Q: A phenylalanine sits in a loop of the Tankvirus tail terminator, two residues from a tryptophan. That protein, or possibly one domain of it, is the target: MNALDLNPEPKVVGFRTAIEVLRTLAELMEQHPDLPHPVVNFDYDDAKSEYINCVRFSIWDFGPGKEERSLHKINTIVEAFPDHIQWVPSDPSAEKDAFAAKYFKVKAMWGNVEVTISCGADLIGQEVDVVNAGPQVRLEDGTLHALRQTMHIWRPNPGLSPRIMNQAKALELAQSGPAMQELEATEVF

The starting minibinder is: MSKEEEKQMAFEEVVSQFRDGYRESDASPEEKLDMVKEPFKFLVDFFGLSEDFVLDVLKEALQ

Structure prediction before any mutation:
């Protein structure tokens, strides 16, 4: 009894969080009638070793205009959430798992609730070839020359919300790297 | 959630969202038939599934 007094019985955080999430989502949906329909799950989070509430938006589309509609949906979701939410995009080209590489995911923490937006990578971006400076080799005349390396990176649609795009641009620049920038600056062939 | 559970959920979401869009479409019967071609190829390629399996799933979903 004293341990319970000094350390009050733990409240069911997931349950109270789920009620708050549902209430807040209902308010968002009333204010944003075009908001895509979310799914609310109570999932185990390996990193936290606990169950958490998850709000999930999945974007799939087909036919003419699918890219434009998908862009609109993802931007609508991002803009519906409070400005302080920090959206962290994935990089499909950095994924080792073949299935994960087909997805573009954007995650944010809304309090202790994970919000995820998932979209087919081909719907919201494209793979491009980026030529980078590689290791140097010595030519027959004694001069050093940087070999060119081609990387296949995924580049997001430039119309993505700045709330996502700034992070996606940072990931793209990290993938193309200083070597890409040096190669462009020294392309005097 | 396991990678296999996530994959299954994504499959069901694609099928459901396509079915809903198909049923809501005002397109002609010929255009609606053509609407199936892209999601068929997508499901085969994206999930690595057999054409026969995907065809059966889509036939059931679009009833």
């Amino acid at each position: 009894m004293n341990a319970l007094d000094l350390n009050p019985e733990p409240k069911v955080v997931g349950f109270r969080t789920a009620i708050e999430v549902l209430r807040t989502l209902a308010e968002l949906m009333e204010q944003h009638p075009d908001l895509p329909h979310p799914v609310v799950n109570f999932d185990y989070d390996d990193a936290k070793s606990e169950y958490i509430n998850c709000v999930r938006f999945s974007i799939w589309d087909f036919g003419p205009g699918k890219e434009e509609r998908s862009l609109h949906k993802i931007n609508t979701i991002v803009e519906a959430f409070p400005d302080h939410i920090q959206w962290v995009p994935s990089d499909p080209s950095a994924e080792k798992d073949a299935f994960a590489a087909k997805y573009f995911k954007v995650k944010a923490m809304w309090g202790n609730v994970e919000v995820t937006i998932s979209c087919g990578a081909d719907l919201i971006g494209q793979e491009v070839d980026v030529v980078n400076a590689g290791p140097q080799v010595r030519l027959e005349d004694g001069t050093l020359h940087a070999l060119r390396q081609t990387m296949h990176i995924w580049r997001p649609n430039p119309g993505l919300s700045p709330r996502i795009m700034n992070q996606a641009k940072a990931l793209e620049l990290a993938q193309s790297g200083p070597a890409m920038q040096e190669l462009e600056a020294t392309e005097v062939f | 959630m396991s990678k296999e559970e996530e994959k299954q959920m994504a499959f069901e979401e694609v099928v459901s969202q396509f079915r809903d869009g198909y049923r809501e479409s005002d397109a002609s019967p010929e255009e609606k038939l053509d609407m199936v071609k892209e999601p068929f190829k997508f499901l085969v390629d994206f999930f690595g599934l057999s054409e026969d399996f995907v065809l059966d799933v889509l036939k059931e979903a679009l009833q």

How do they meet?

A: The binder's first two helices cover the target's loop residues W60 and F62, strand residues R56, S58 and Y103, and helical residues K66, F99 and K102. All structures and outcomes here are computed, and none comes from an assay.

Q: What do F46M and F47V do in the binder's second helix?

A: The predicted effect is negative. Both phenylalanines lie against target F99, and F46 also reaches W60, K102 and Y103. The new design has no dependable pose. Losing aromatic surface may be the cause, though neither substitution is isolated.

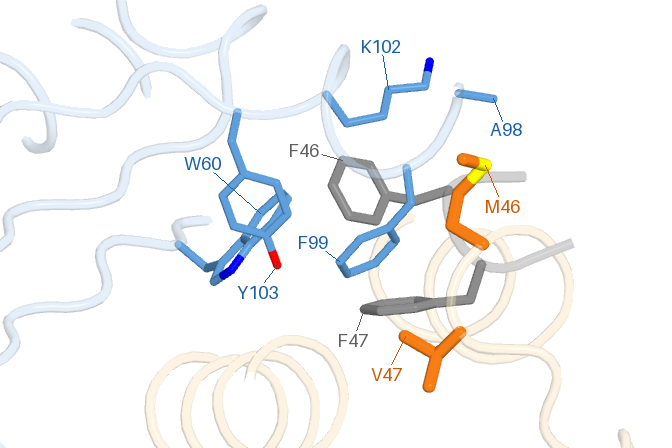
F46M and F47V near target W60, F99, K102 and Y103, with old side chains gray, new ones orange and target residues blue. These views use one predicted model apiece and draw its polar contacts as dashes; only those that persist from model to model count as bonds in the text.

Q: And V54A with A61L, in the binder's third helix?

A: The pair is expected to reduce affinity. Neither original residue steadily touches the target, so contacts do not explain the result, and the new binding mode is uncertain.

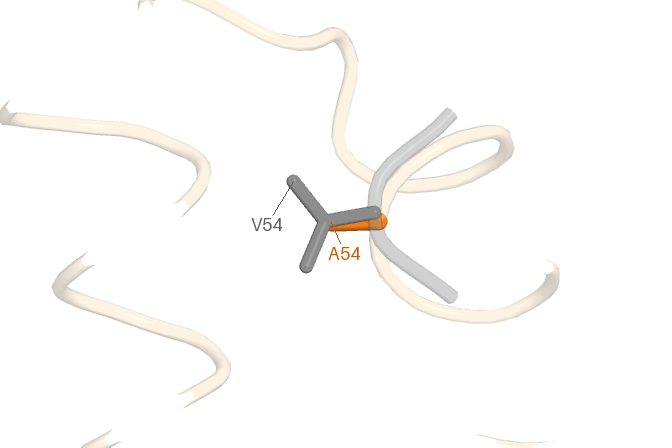
V54A, with no target residue near enough to draw.

Q: How about E13L with E38S?

A: The predicted effect is strongly negative. In the first helix, E13 forms a salt bridge with target R56 and a hydrogen bond with S58. In the second, E38 pairs with target K66, touches F62 and bonds to the G63 backbone. Neither replacement can form a salt bridge, which may be why no reliable pose emerges.

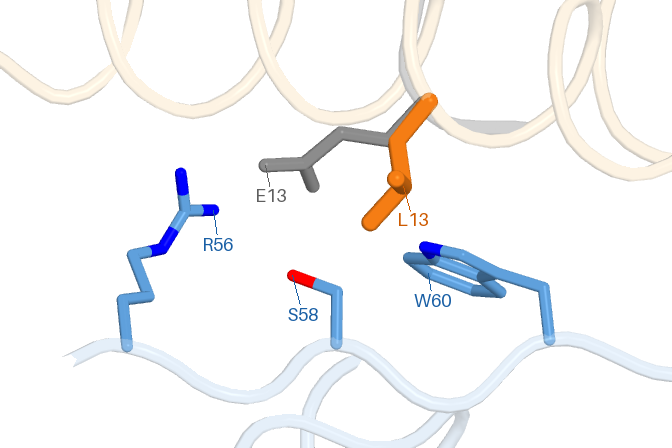
E13L laid onto the earlier design's pose, near target R56, S58 and W60.

Q: What about Q17W and F46K?

A: Together they are expected to reduce affinity. Q17, in the first helix, bonds to the backbone of target S58 and W60, where tryptophan may be too bulky. Lysine at 46 would bring positive charge near target K102. Both explanations are tentative, since the complex cannot be placed with confidence.

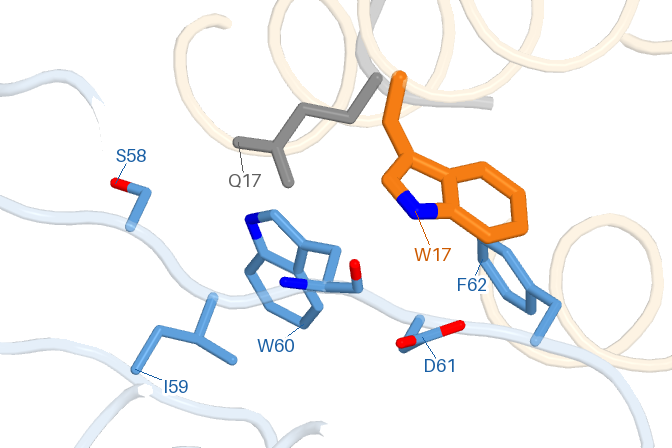
Q17W laid onto the earlier design's pose, beside target S58, W60 and F62.

Q: Suppose the design takes K7M and F47W.

A: Affinity is expected to fall sharply. K7 and F47 meet target F99 from different helices. Losing the charge or enlarging the ring could upset that arrangement, but there is no trustworthy pose to tell which.

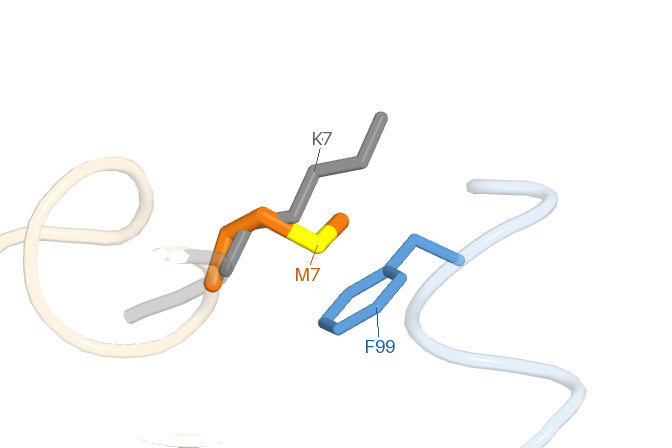
K7M laid onto the earlier design's pose, next to target F99.

Q: What does P39A do?

A: Its predicted effect is positive, and this design becomes the running best. Alanine keeps proline's contact with target F62, while binder Q17 gains one with target I59. Proline lacks the backbone NH used in helical hydrogen bonds, so alanine may let the second helix settle better against the loop.

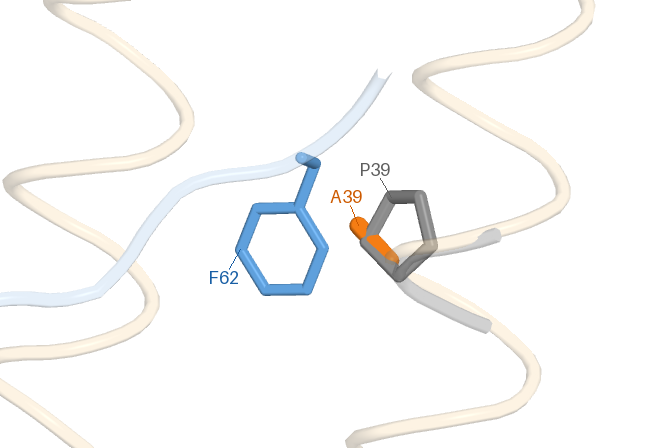
P39A beside target F62.

Q: With A39 in place, what about K3L and E38N?

A: The predicted effect is about neutral, so neither is kept. Position 3 trades a salt bridge with target D97 for contact with D97 and F99. N38 loses the links to target K66 and G63 but still touches F62 and bonds to its backbone. Elsewhere, binder A10 reaches target F99, binder E31 reaches P64, and Q17 gains a hydrogen bond to S58 as E13 loses one. Gains and losses seem to cancel.

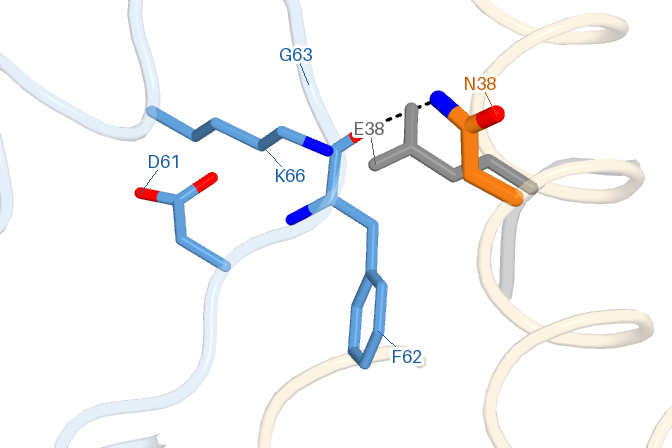
E38N near target F62, G63 and K66.

Q: And M9Y with E13V?

A: A large negative effect is predicted. M9 lies against target R56, and E13 pairs with its charge. Valine cannot supply that pairing, and tyrosine changes the neighbouring shape. With the pose unresolved, either could contribute.

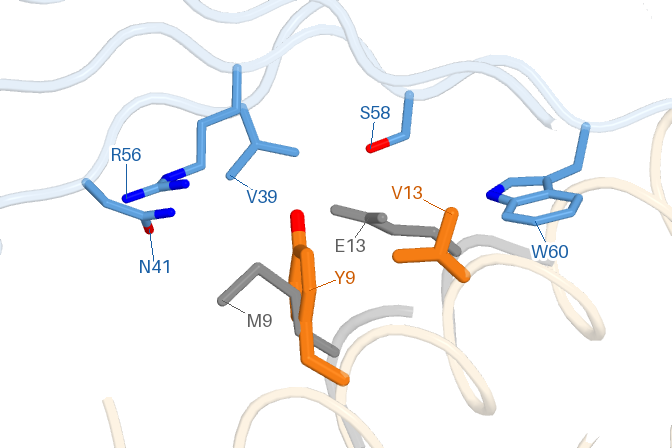
M9Y and E13V near target R56, S58 and W60.

Q: How do K7R and Q17D fare?

A: They are expected to enhance affinity, and both join A39 in the running best. R7 keeps the contact with target F99, which binder A10 now also touches. D17 retains its contact and backbone hydrogen bond with target W60, but loses I59 and the S58 backbone. Arginine's flat end may suit the F99 ring, though the credit cannot be divided.

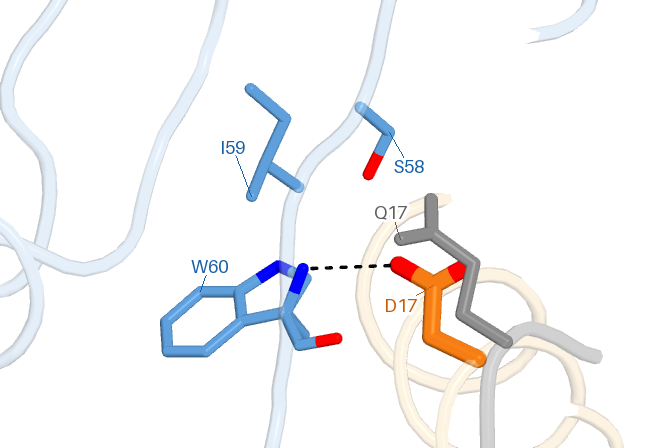
Q17D beside target S58, I59 and W60.

Q: What happens with E13W?

A: This substitution alone is expected to reduce affinity greatly. A large neutral ring replaces the acid that engages target R56 and S58, and no convincing pose remains. Lost charge, added bulk or both may be responsible.

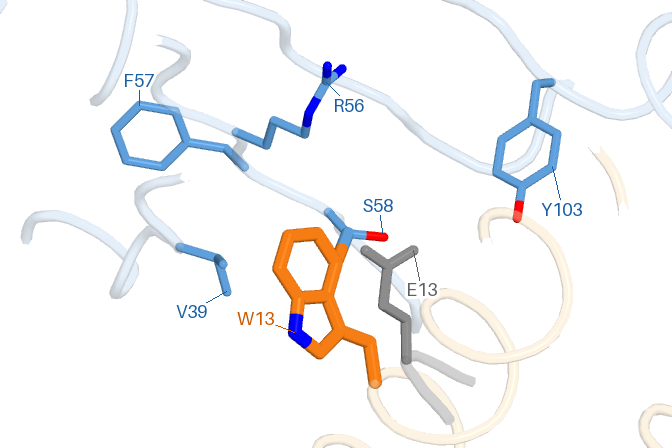
E13W near target R56, S58 and Y103.

Q: And A10V with E13D?

A: The predicted effect is positive, and the running best takes both. Where A10 touches only target F99, V10 also reaches W60 and Y103, plausibly filling space among the rings. The shorter D13 keeps the R56 salt bridge and still touches S58, without the hydrogen bond. Binder E6 also bonds to target Y103 and regains its salt bridge with K105. The benefit belongs to the pair.

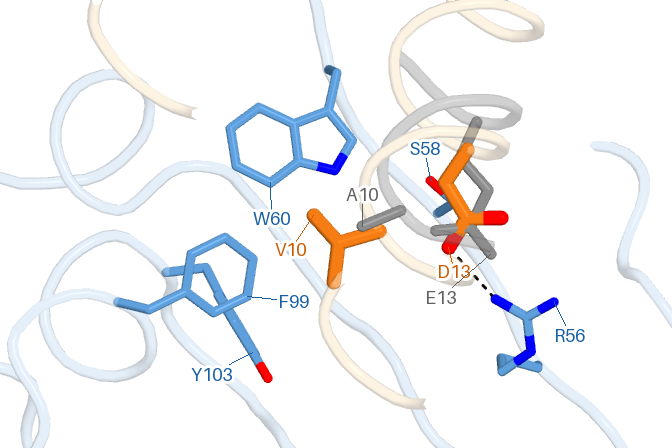
A10V and E13D among target R56, S58, W60, F99 and Y103.

Q: What does F18T do in the first helix?

A: It is expected to reduce affinity. F18 rests against target F62, which threonine hardly reaches. Binder M35 comes into contact with that ring, apparently without making up for the lost phenylalanine.

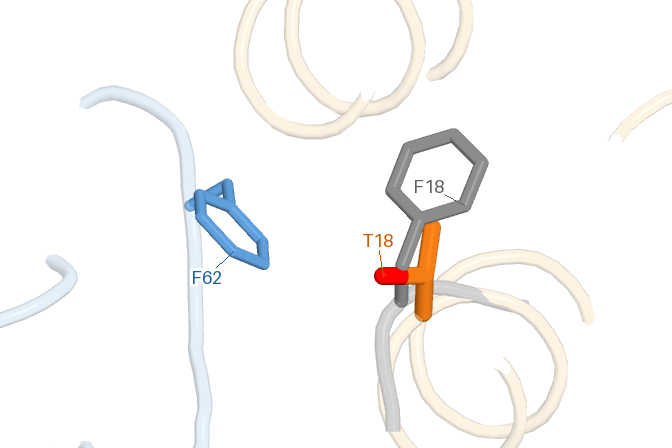
F18T beside target F62.

Q: How about D13H?

A: The predicted effect is strongly negative. Histidine touches target S58 and hydrogen-bonds to it, but the R56 salt bridge disappears. Binder V10 also loses target Y103, and D17 loses the hydrogen bond it has to S58 in the running best. This suggests that polarity cannot stand in for negative charge here.

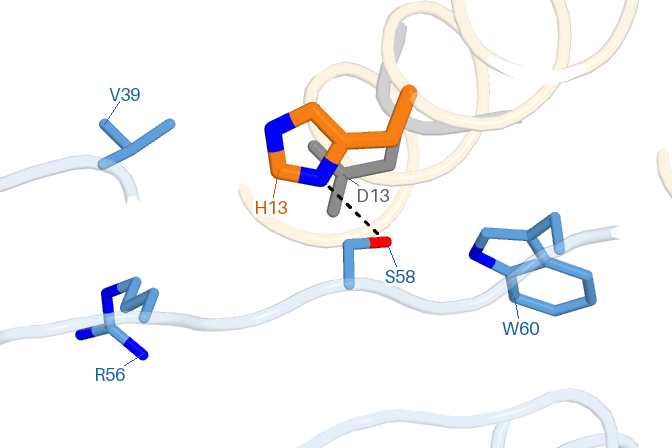
D13H near target R56, S58 and W60.

Q: And F47Y?

A: A negative effect is predicted. Tyrosine touches target F99 as phenylalanine does, and binder R7 even gains a salt bridge with target D97, so the contacts offer no explanation. Perhaps the hydroxyl is costly to bury.

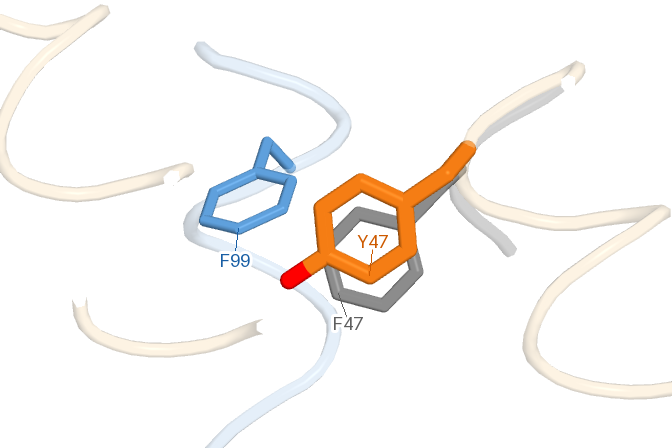
F47Y next to target F99.

Q: What about D13E with E38W?

A: Affinity is expected to drop steeply. Glutamate keeps the charge that pairs with target R56, but lengthens the side chain. Tryptophan removes the acid facing K66 and adds bulk beside F62 and G63. The pose is uncertain, so crowding at the loop is only a possibility.

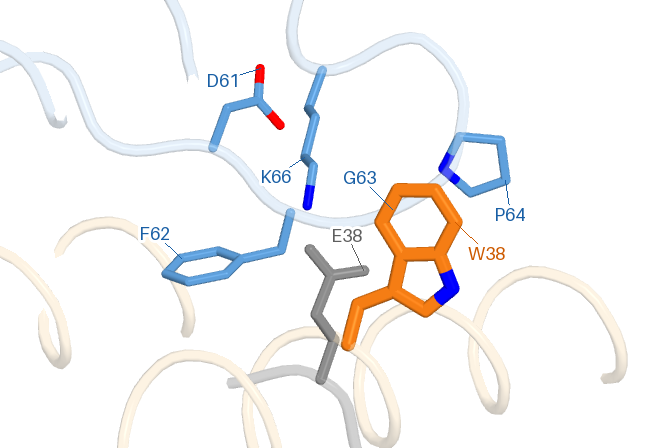
E38W near target F62, G63 and K66.

Q: And D13E with D17M?

A: The predicted effect is large and negative. E13 keeps the salt bridge with target R56 and hydrogen-bonds to S58. M17 touches target S58, I59 and W60 but loses aspartate's hydrogen bonds to S58 and the W60 backbone. Leaving those polar groups unpaired may be costly, although D13E could contribute too.

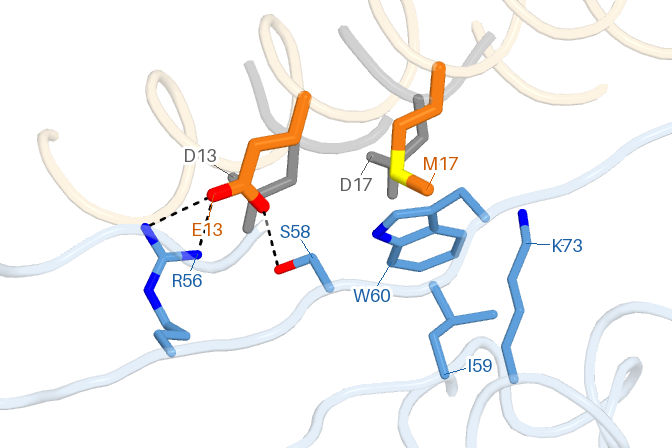
D13E and D17M along target R56, S58, I59 and W60.

Q: What does F46N do?

A: Affinity is expected to stay about the same, and the running best keeps F46. Asparagine gives up contact with target F99 but remains against K102 and hydrogen-bonds to it. The polar interaction seems to compensate, so a ring appears optional here.

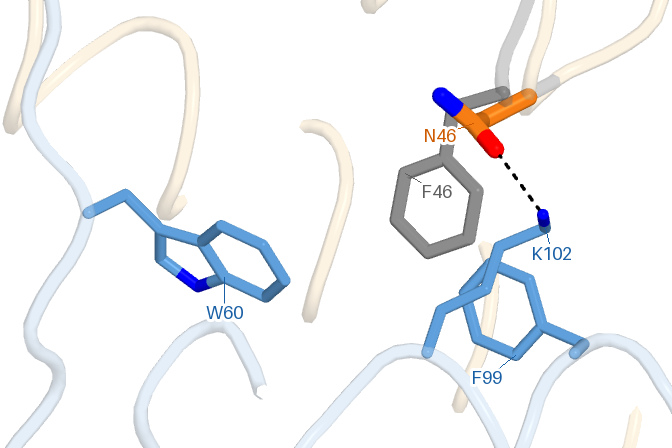
F46N near target W60, F99 and K102.

Q: How about E38N with F42T?

A: This design is expected to reduce affinity. N38 again trades target K66 and G63 for the F62 backbone. F42 spans target W60 and F62, whereas threonine reaches only F62. New contacts from binder K3, E31 and M35, to target D97, P64 and F62 respectively, do not offset this. Since E38N appears earlier in a neutral pair, the lost ring is the likelier cause.

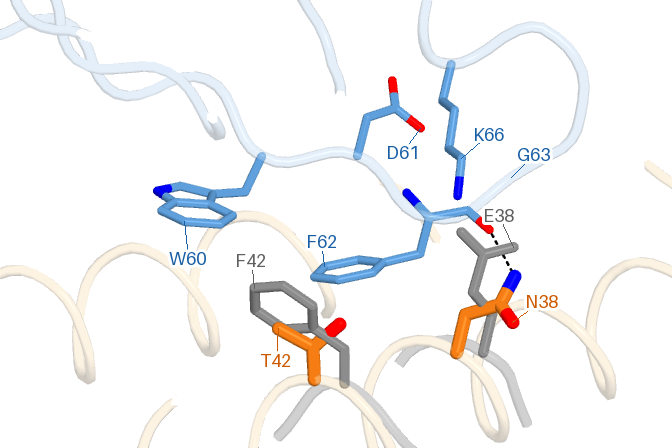
E38N and F42T near target W60, F62, G63 and K66.

Q: Which design is best overall?

A: The one carrying K7R, A10V, E13D, Q17D and P39A. Its interface is modelled with confidence, and it is expected to enhance affinity greatly over the start. Its sequence is: MSKEEERQMVFEDVVSDFRDGYRESDASPEEKLDMVKEAFKFLVDFFGLSEDFVLDVLKEALQ

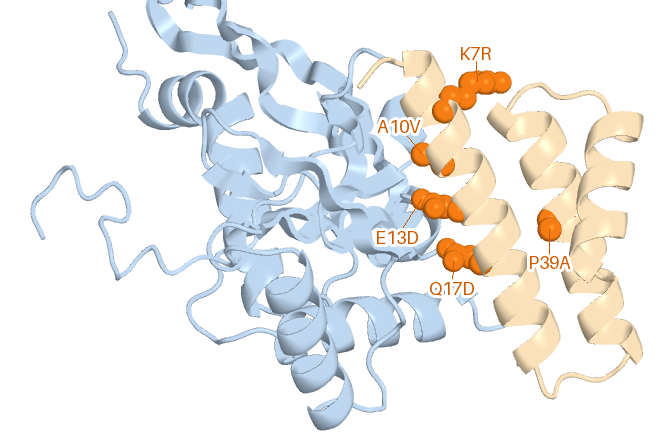
The final complex, with the target pale blue, the binder pale orange and side chains that differ from the start as orange spheres.

Q: What does this target want from a binder?

A: The predictions favor nonpolar cover for its aromatic rings, with acids at the edges. Binder V14, F18, A39 and F42 surround target F62, with V14 and F42 also meeting W60. Binder V10 sits among target W60, F99 and Y103, while R7 and F47 flank F99.

The clearest polar preference is an acid at binder position 13, facing target R56. Every design without one fares much worse. Position 17 appears to suit a modest polar side chain that bonds to target S58 and the W60 backbone. Binder E6 and E38 pair with target K105 and K66, although 38 can take asparagine alongside K3L, and 46 accepts it alone.

The predictions argue against proline at 39, threonine at 18 and tyrosine at 47. With less certainty, because these substitutions come in pairs, they also discourage shrinking the ring at 42 or putting large hydrophobic side chains at 17 and 38.